# Side-chain replacements in a nanobody against an ABM domain protein

The target was an ABM domain-containing protein from Actinomycetes, possibly one domain of a longer chain. Its site comprised a helical surface bordered by loops and a strand. All structures and outcomes described here were computational predictions, untested by experiment.

Target sequence: MDRPCTLTSWRVLPGQVDAFLDTARQLAEVLRQLPGAPGNLTLIQSVEDPAVFHSIGWFHSEGELEAMRRDTAARQLLEHLVTLSAECRPSAHRVIYPDR

Starting nanobody, numbered sequentially along the chain: QVQLVESGGGLVQAGGSLRLSCAASGSTSSIGSMGWYRQAPGKQRDFLAVIKRDGSTDYADSVKGRFTISRDNAKNTAYLQMNSLKVEDTAVYYCAAVQFPGEPSQYWGQGTQVTVSS

This is the structural model for those sequences.
């Protein structure tokens, strides 16, 4: 029920979409390798504006989210995504449905 | 919670040099990467250079070899040394910083004008 997830909206700088996608793939791999229950990353792109992306980070507990936030490799990849973007708007959420 | 102030912009002749500074204030202990960007009139903002807290750097191809980013972590300040300036380098230059811990936050300065005359 109270599984945390993160939602971040990105506007990627001109010419940086390929680097952004490559960095996001690396972040997804790091999340899958976190100790305990692995996290997951979903990345979607706006059909109306191809520079706009939304990422959703899925975690099994607040402890796993905090582990990601302190993981050096994950933090460096997140920083890199921010540096490739004109805008970055993070927000934290709880999973309401499905309730499992 | 982080404020960024750029300085060092101005008018310079082509071939000349200029050094920009970006001073961070507020909750600065959690700043990770700092970077420089620019926006020419009628154009979108472009990436120029980034420097991480550990000192590693990356540059856009358009400025590689001419521009050097550096930082002084004790002063929470990033610098952009711009050499061999060209008229096409004319733009407003912006500093940005990424703050941790938690979800990454991006902060922008208000910009400093650089004008390169031929």
């Amino acid at each position: 029920m109270d599984r945390p997830c993160t939602l971040t909206s990105w506007r990627v700088l001109p010419g940086q979409v390929d680097a952004f996608l490559d960095t996001a793939r690396q972040l997804a791999e790091v999340l899958r390798q976190l100790p305990g229950a692995p996290g997951n990353l979903t990345l979607i792109q706006s059909v109306e504006d191809p520079a706009v992306f939304h990422s959703i980070g899925w975690f099994h507990s607040e402890g796993e989210l905090e582990a990601m936030r302190r993981d050096t490799a994950a933090r460096q990849l997140l920083e890199h995504l921010v540096t490739l973007s004109a805008e970055c708007r993070p927000s934290a959420h709880r999973v309401i449905y499905p309730d499992r | 919670q982080v404020q960024l102030v750029e300085s060092g912009g101005g008018l310079v002749q082509a071939g000349g040099s200029l050094r920009l500074s970006c001073a961070a204030s507020g909750s600065t202990s959690s700043i990770g990467s700092m970077g420089w960007y620019r926006q020419a009139p009628g154009k979108q903002r472009d990436f120029l250079a980034v420097i991480k807290r550990d000192g590693s750097t990356d540059y856009a191809d358009s400025v590689k070899g001419r521009f050097t980013i550096s930082r002084d972590n004790a002063k929470n300040t990033a610098y952009l040394q711009m050499n061999s300036l060209k008229v096409e380098d004319t733009a407003v230059y912006y500093c940005a910083a990424v703050q941790f811990p938690g979800e990454p936050s991006q902060y922008w300065g208000q910009g400093t004008q650089v004008t390169v005359s031929s």

The binder's CDR3 laid Val98, Phe100 and Pro104 over target Arg75, Leu78, Glu79 and Val82. Binder Ser33 in CDR1 hydrogen-bonded to target Glu79, while framework Tyr37 met target Leu13 and Thr83. Each mutant was made from, and compared with, the best design so far, termed the working design.

## Gly32Ser and Glu103Ile

Binder Gly32 grazed target Glu79, while binder Glu103 formed a salt bridge with target Arg69 and contacted Pro90, Ser91 and Ala92. With serine and isoleucine in their places, predicted binding was weaker. No reliable pose emerged, although losing the charge pair may have contributed.

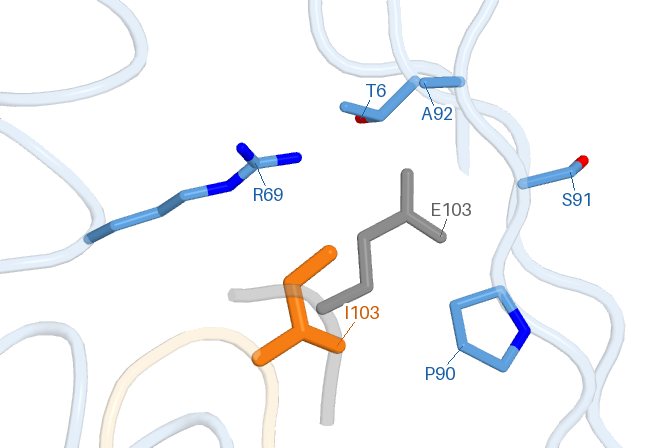
Glu103Ile near target Arg69, Pro90 and Ala92, with the old side chain gray, the new one orange and target residues blue. Dashes in these pictures mark polar contacts in a single prediction; the text goes by what most predictions agree on, which may be fewer bonds.

## Asp54Ser and Pro104Gly

Serine replaced CDR2 Asp54, which had no consistent partner, and glycine replaced Pro104, which rested on target Leu78 and Val82. The mutant greatly underperformed in silico and could not be placed with confidence. Glycine may have cost CDR3 both rigidity and nonpolar contact.

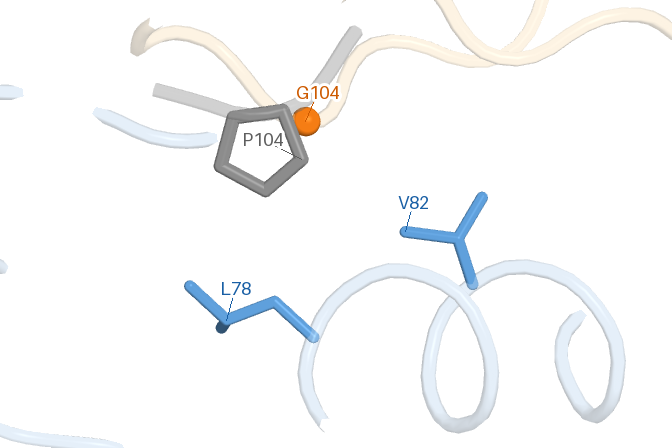
Pro104Gly beside target Leu78 and Val82.

## Gly32Pro, Ser33Arg and Phe100Tyr

All three original binder residues touched target Glu79, and Phe100 also covered target Arg75 and Leu78. This mutant was expected to be a much weaker binder. Its pose was uncertain, but the larger side chains may have crowded the helix.

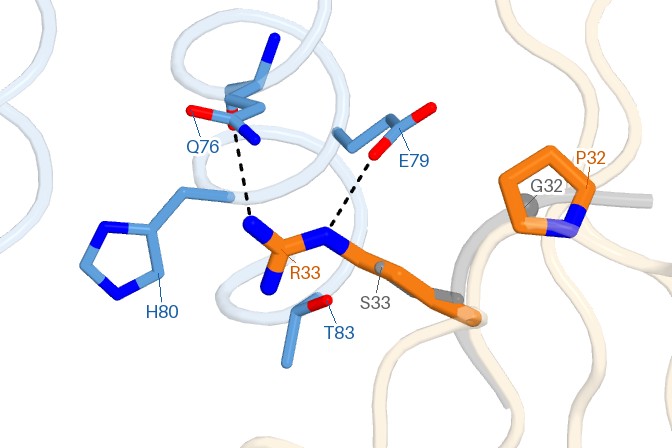
Ser33Arg and Gly32Pro near target Gln76, Glu79, His80 and Thr83.

## Arg53Tyr, Pro101Leu and Gln106Arg

Binder Arg53 and Pro101 lacked lasting contacts, whereas Gln106 lay against target Val82 and hydrogen-bonded to the backbone of Val82 and Ser85. The mutant outperformed the starting nanobody in silico and became the working design.

Arg106 kept those contacts and also bonded to the backbone of target Ala86, plausibly because its guanidinium group can serve several carbonyls at once. Binder Tyr53 and Leu101 found no regular partners, though indirect contributions remained possible. In the framework, Phe47 gained contact with target Gln16 and Thr83, while Trp108 no longer rested on target Ala86.

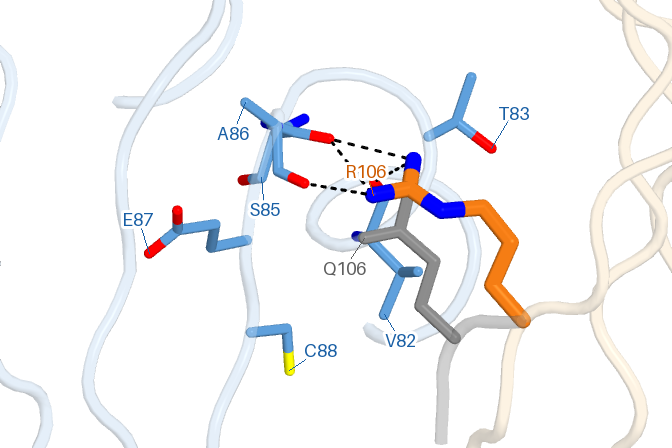
Gln106Arg alongside target Val82, Ser85 and Ala86.

## Lys52Arg and Gly102Glu

Binder Lys52 only brushed target His80, and Gly102 bonded through its backbone to target Arg69. Predicted binding was stronger with arginine and glutamate, and both were carried forward. Arg52 hydrogen-bonded to His80, whereas Glu102 scarcely reached Arg69. Binder Phe100 also gained a backbone bond to target Arg75 and contact with Glu79. Arginine's longer reach may have helped, but its effect was not isolated.

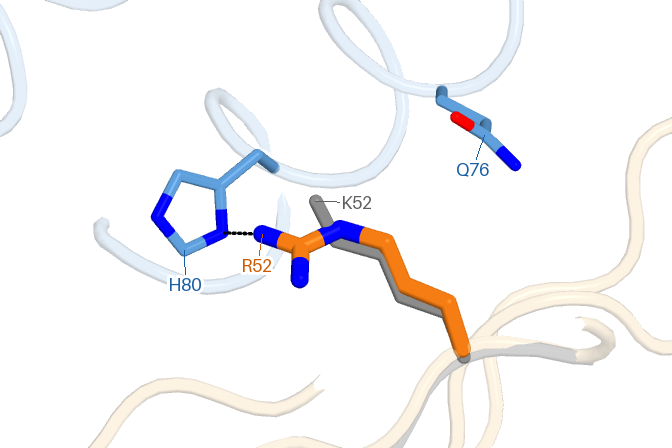
Lys52Arg near target Gln76 and His80.

## Gly32His, Val50Phe and Glu102Gln

Binder Val50 sat against target Thr83, while Gly32 and Glu102 lightly touched target Glu79 and Arg69, respectively. Replacing all three made predicted binding much weaker. No dependable pose remained, perhaps because phenylalanine was too bulky for the space beside Thr83.

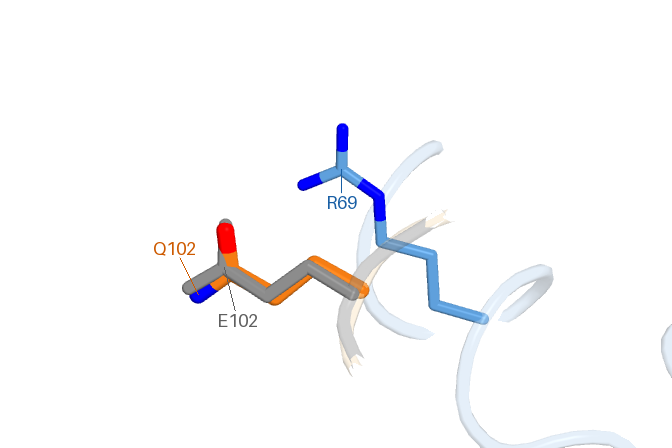
Glu102Gln near target Arg69, with the mutant superimposed on the earlier design's pose.

## Gly32Arg and Asp54Pro

In the working design, Asp54 now hydrogen-bonded to target Gln76, and Gly32 still skimmed target Glu79. The mutant carrying Arg32 and Pro54 underperformed by a wide margin in silico. Arg32 formed a salt bridge with Glu79 but approached the positive charge of target Arg75. The Gln76 bond disappeared, as did binder Ser33's bonds to Glu79, and these costs probably outweighed the new pairing.

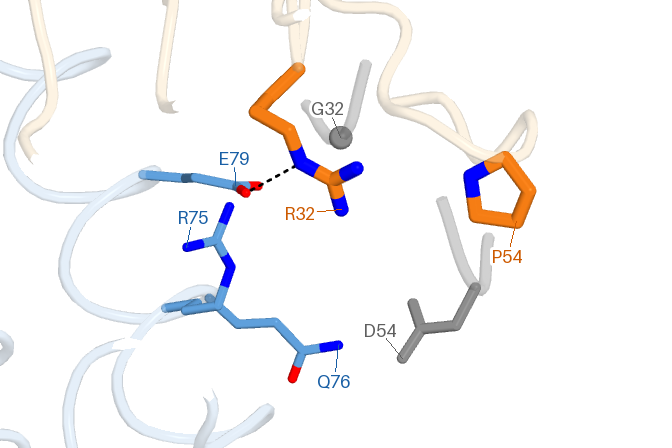
Gly32Arg and Asp54Pro facing target Arg75, Gln76 and Glu79.

## Val50Phe, Phe100Thr and Pro104Arg

These replacements altered three nonpolar binder contacts: Val50 with target Thr83, Phe100 with target Arg75, Leu78 and Glu79, and Pro104 with target Val82. A far weaker binder was expected. The complex could not be modelled confidently, possibly because so much of the surface fitting the helix changed together.

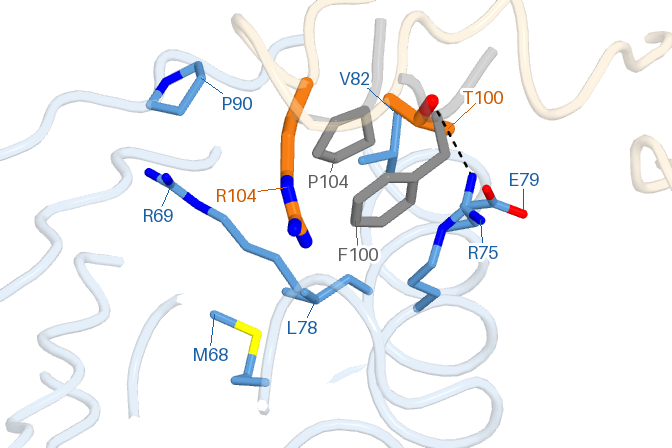
Phe100Thr and Pro104Arg near target Arg75, Leu78, Glu79 and Val82.

## Asp54Ser and Phe100Asn

Serine replaced binder Asp54, the partner of target Gln76, and asparagine replaced the Phe100 ring spanning target Arg75, Leu78 and Glu79. Predicted binding was weaker. Ser54 had no persistent contact, and Asn100 touched Glu79 and bonded to the Arg75 backbone but left Leu78. A small amide was probably a poor substitute for the ring, though the missing Gln76 bond may also have mattered.

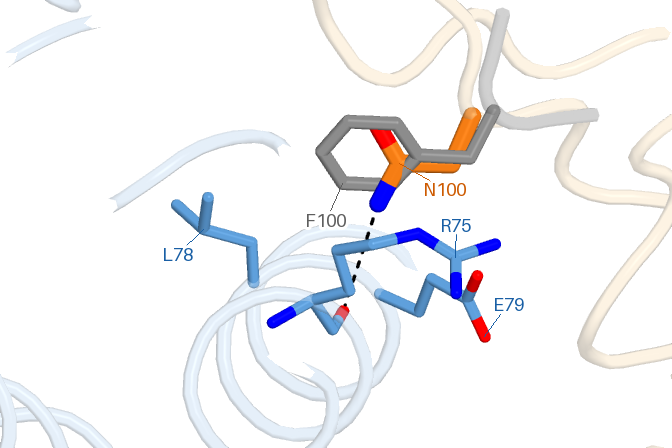
Phe100Asn beside target Arg75, Leu78 and Glu79.

## Gly32Ala and Asp54Leu

Nonpolar side chains were introduced at binder Gly32, next to target Glu79, and at Asp54, which bonded to target Gln76. In silico, the mutant underperformed markedly. Ala32 still hardly touched Glu79, Leu54 lost Gln76, and binder Ser33 lost its backbone bond to Glu79. New contacts, including a salt bridge from binder Arg52 to Glu79, apparently did not compensate.

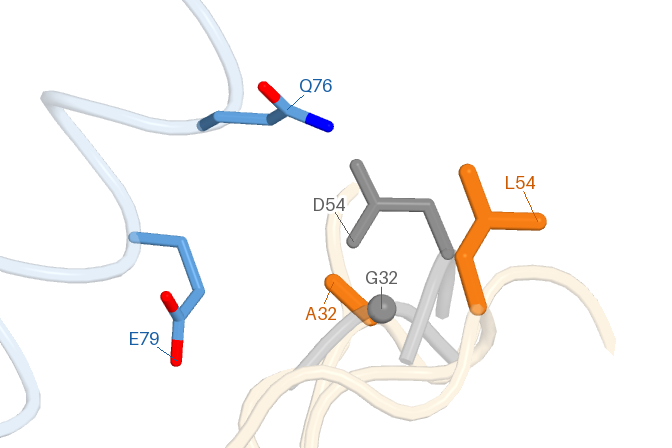
Gly32Ala and Asp54Leu with target Gln76 and Glu79.

## Asp54Glu and Pro104Asn

Binder Asp54, bonded to target Gln76, was lengthened to glutamate, and Pro104, against target Val82, became asparagine. The result was expected to be a much weaker binder. Glu54 preserved the bond, but Asn104 lost contact. Binder Phe100 also lost its bond to target Arg75, and binder Glu103 its bridge to target Arg69, suggesting that proline had helped hold CDR3 in shape.

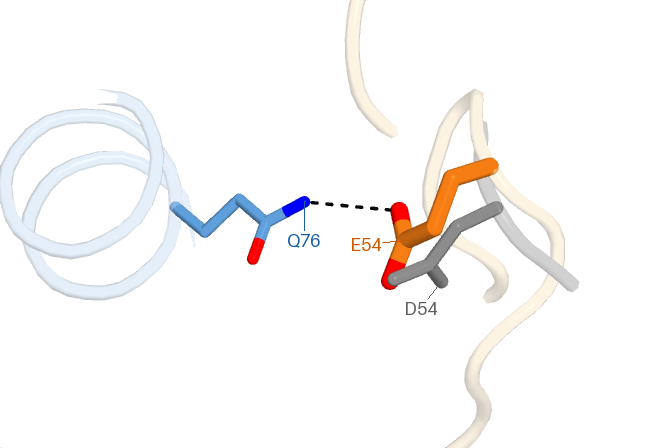
Asp54Glu beside target Gln76.

## Asp54Gly and Arg106Tyr

Both original binder residues made hydrogen bonds, Asp54 to target Gln76 and Arg106 to the target backbone at Val82, Ser85 and Ala86. With glycine and tyrosine, predicted binding was far weaker. The pose was unresolved, and neither newcomer seemed equipped to reproduce those bonds.

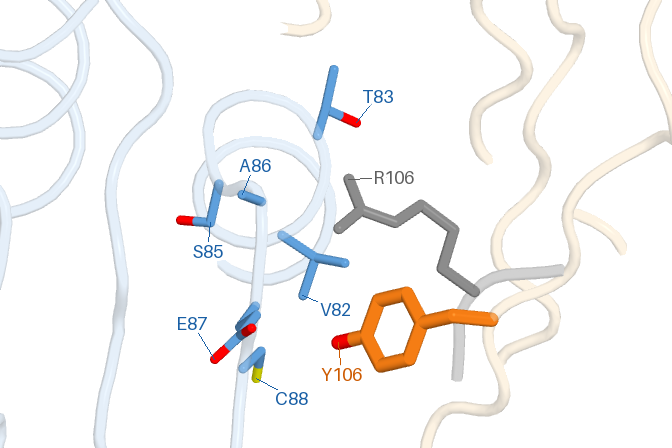
Arg106Tyr near target Val82, Ser85 and Ala86, with the mutant overlaid on the earlier design's pose.

## Gly32Tyr and Arg106Lys

Tyrosine replaced binder Gly32 at the edge of target Glu79, and lysine replaced Arg106 along target Val82, Ser85 and Ala86. This pair substantially underperformed in silico. Tyr32 leaned on target Arg75 and Glu79, but binder Ser33 again lost its backbone bond. Lys106 retained Val82 and Ser85 but not Ala86, hinting that arginine's geometry mattered beyond its charge.

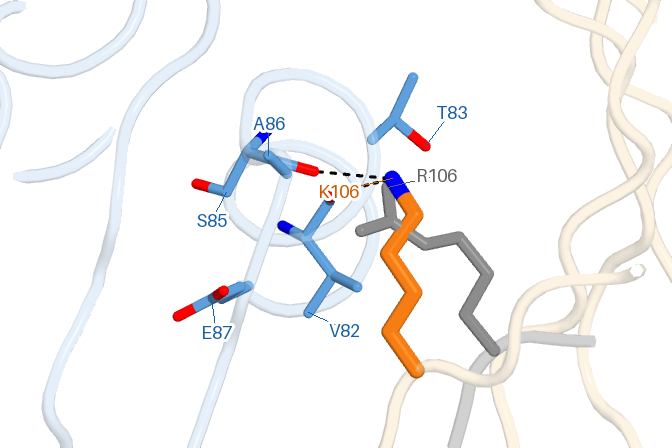
Arg106Lys alongside target Val82, Ser85 and Ala86.

## Val98Asn and Arg106Leu

Binder Val98, which contacted target Glu79, became polar, while Arg106, bonded to target Val82, Ser85 and Ala86, became nonpolar. Much weaker binding was predicted, with no trustworthy pose. Leucine's side chain cannot donate hydrogen bonds, which may explain part of the loss.

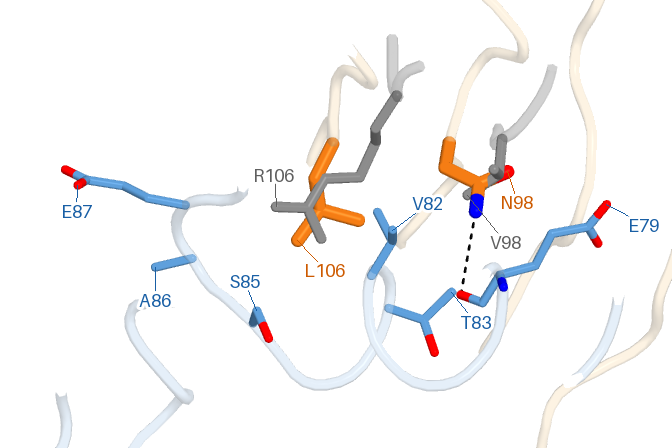
Arg106Leu and Val98Asn near target Glu79, Val82, Ser85 and Ala86.

## Val98Ile and Glu102Arg

Isoleucine replaced binder Val98 against target Glu79, and arginine replaced Glu102, which made only marginal contact with target Arg69. The mutant outperformed the working design in silico and succeeded it. Ile98 reached target Val82 as well as Glu79, and Arg102 formed a salt bridge with target Glu66 despite lying near the like-charged Arg69. Fuller packing, the new charge pair or both could have accounted for the gain.

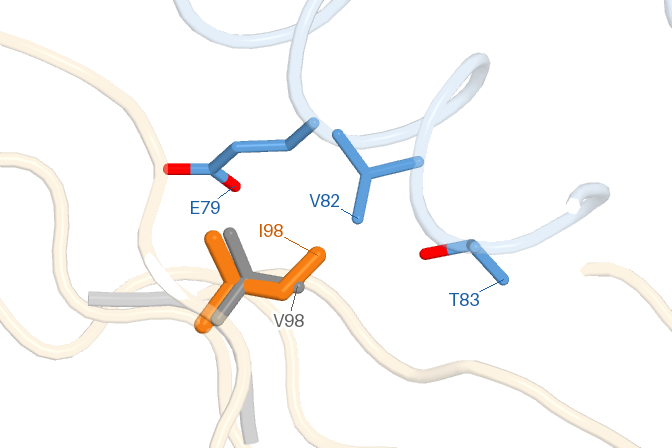
Val98Ile beside target Glu79, Val82 and Thr83.

## Pro104Ala and Arg106Asn

Binder Pro104 and Arg106 both touched target Val82, with Arg106 also bonding to the target backbone there and at Ser85 and Ala86. Alanine and asparagine were expected to give a far weaker binder. No convincing pose was found, perhaps reflecting a looser loop and asparagine's shorter reach.

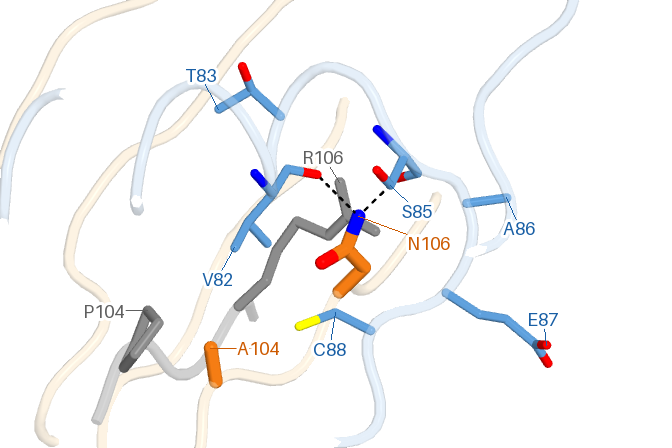
Arg106Asn and Pro104Ala near target Val82, Ser85 and Ala86.

## The final design and the target's preferences

The best design combined Lys52Arg, Arg53Tyr, Val98Ile, Pro101Leu, Gly102Arg and Gln106Arg. Its interface was modelled with confidence, and predicted binding was far stronger than at the start.

Final sequence: QVQLVESGGGLVQAGGSLRLSCAASGSTSSIGSMGWYRQAPGKQRDFLAVIRYDGSTDYADSVKGRFTISRDNAKNTAYLQMNSLKVEDTAVYYCAAIQFLREPSRYWGQGTQVTVSS

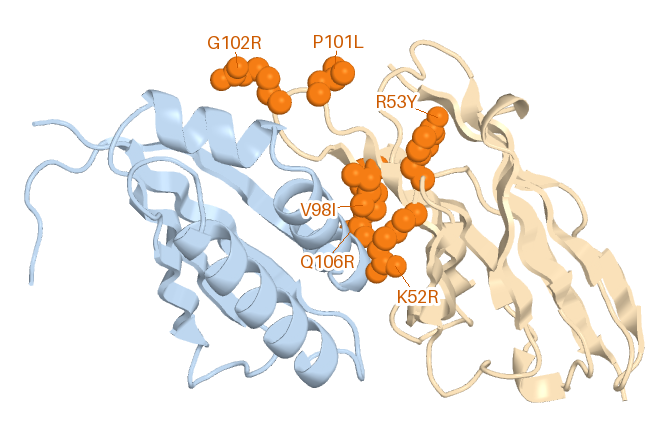
The final complex, with the target pale blue, the binder pale orange and side chains that differ from the start as orange spheres.

Because replacements always came in groups, preferences at single positions remained inferences. The predictions favored nonpolar cover of the target helix: binder Ile98, Phe100 and Pro104 between target Arg75 and Val82, and binder Tyr37, Phe47 and Val50 around target Thr83. They also favored arginine at binder position 106, donating hydrogen bonds to the backbone where that helix ended. Around this core, binder Ser33 and Arg52 hydrogen-bonded to target Glu79 and His80, and binder Arg102 and Glu103 complemented the charges of target Glu66 and Arg69.

Every mutant that replaced binder Gly32, Val50, Asp54, Phe100, Pro104 or Arg106 underperformed in silico, even when it gained contacts. The predictions thus favored keeping glycine at 32 and aspartate at 54, and avoiding aromatic bulk at 50, polar groups at 98 and 100, and the loss of proline at 104 or arginine at 106.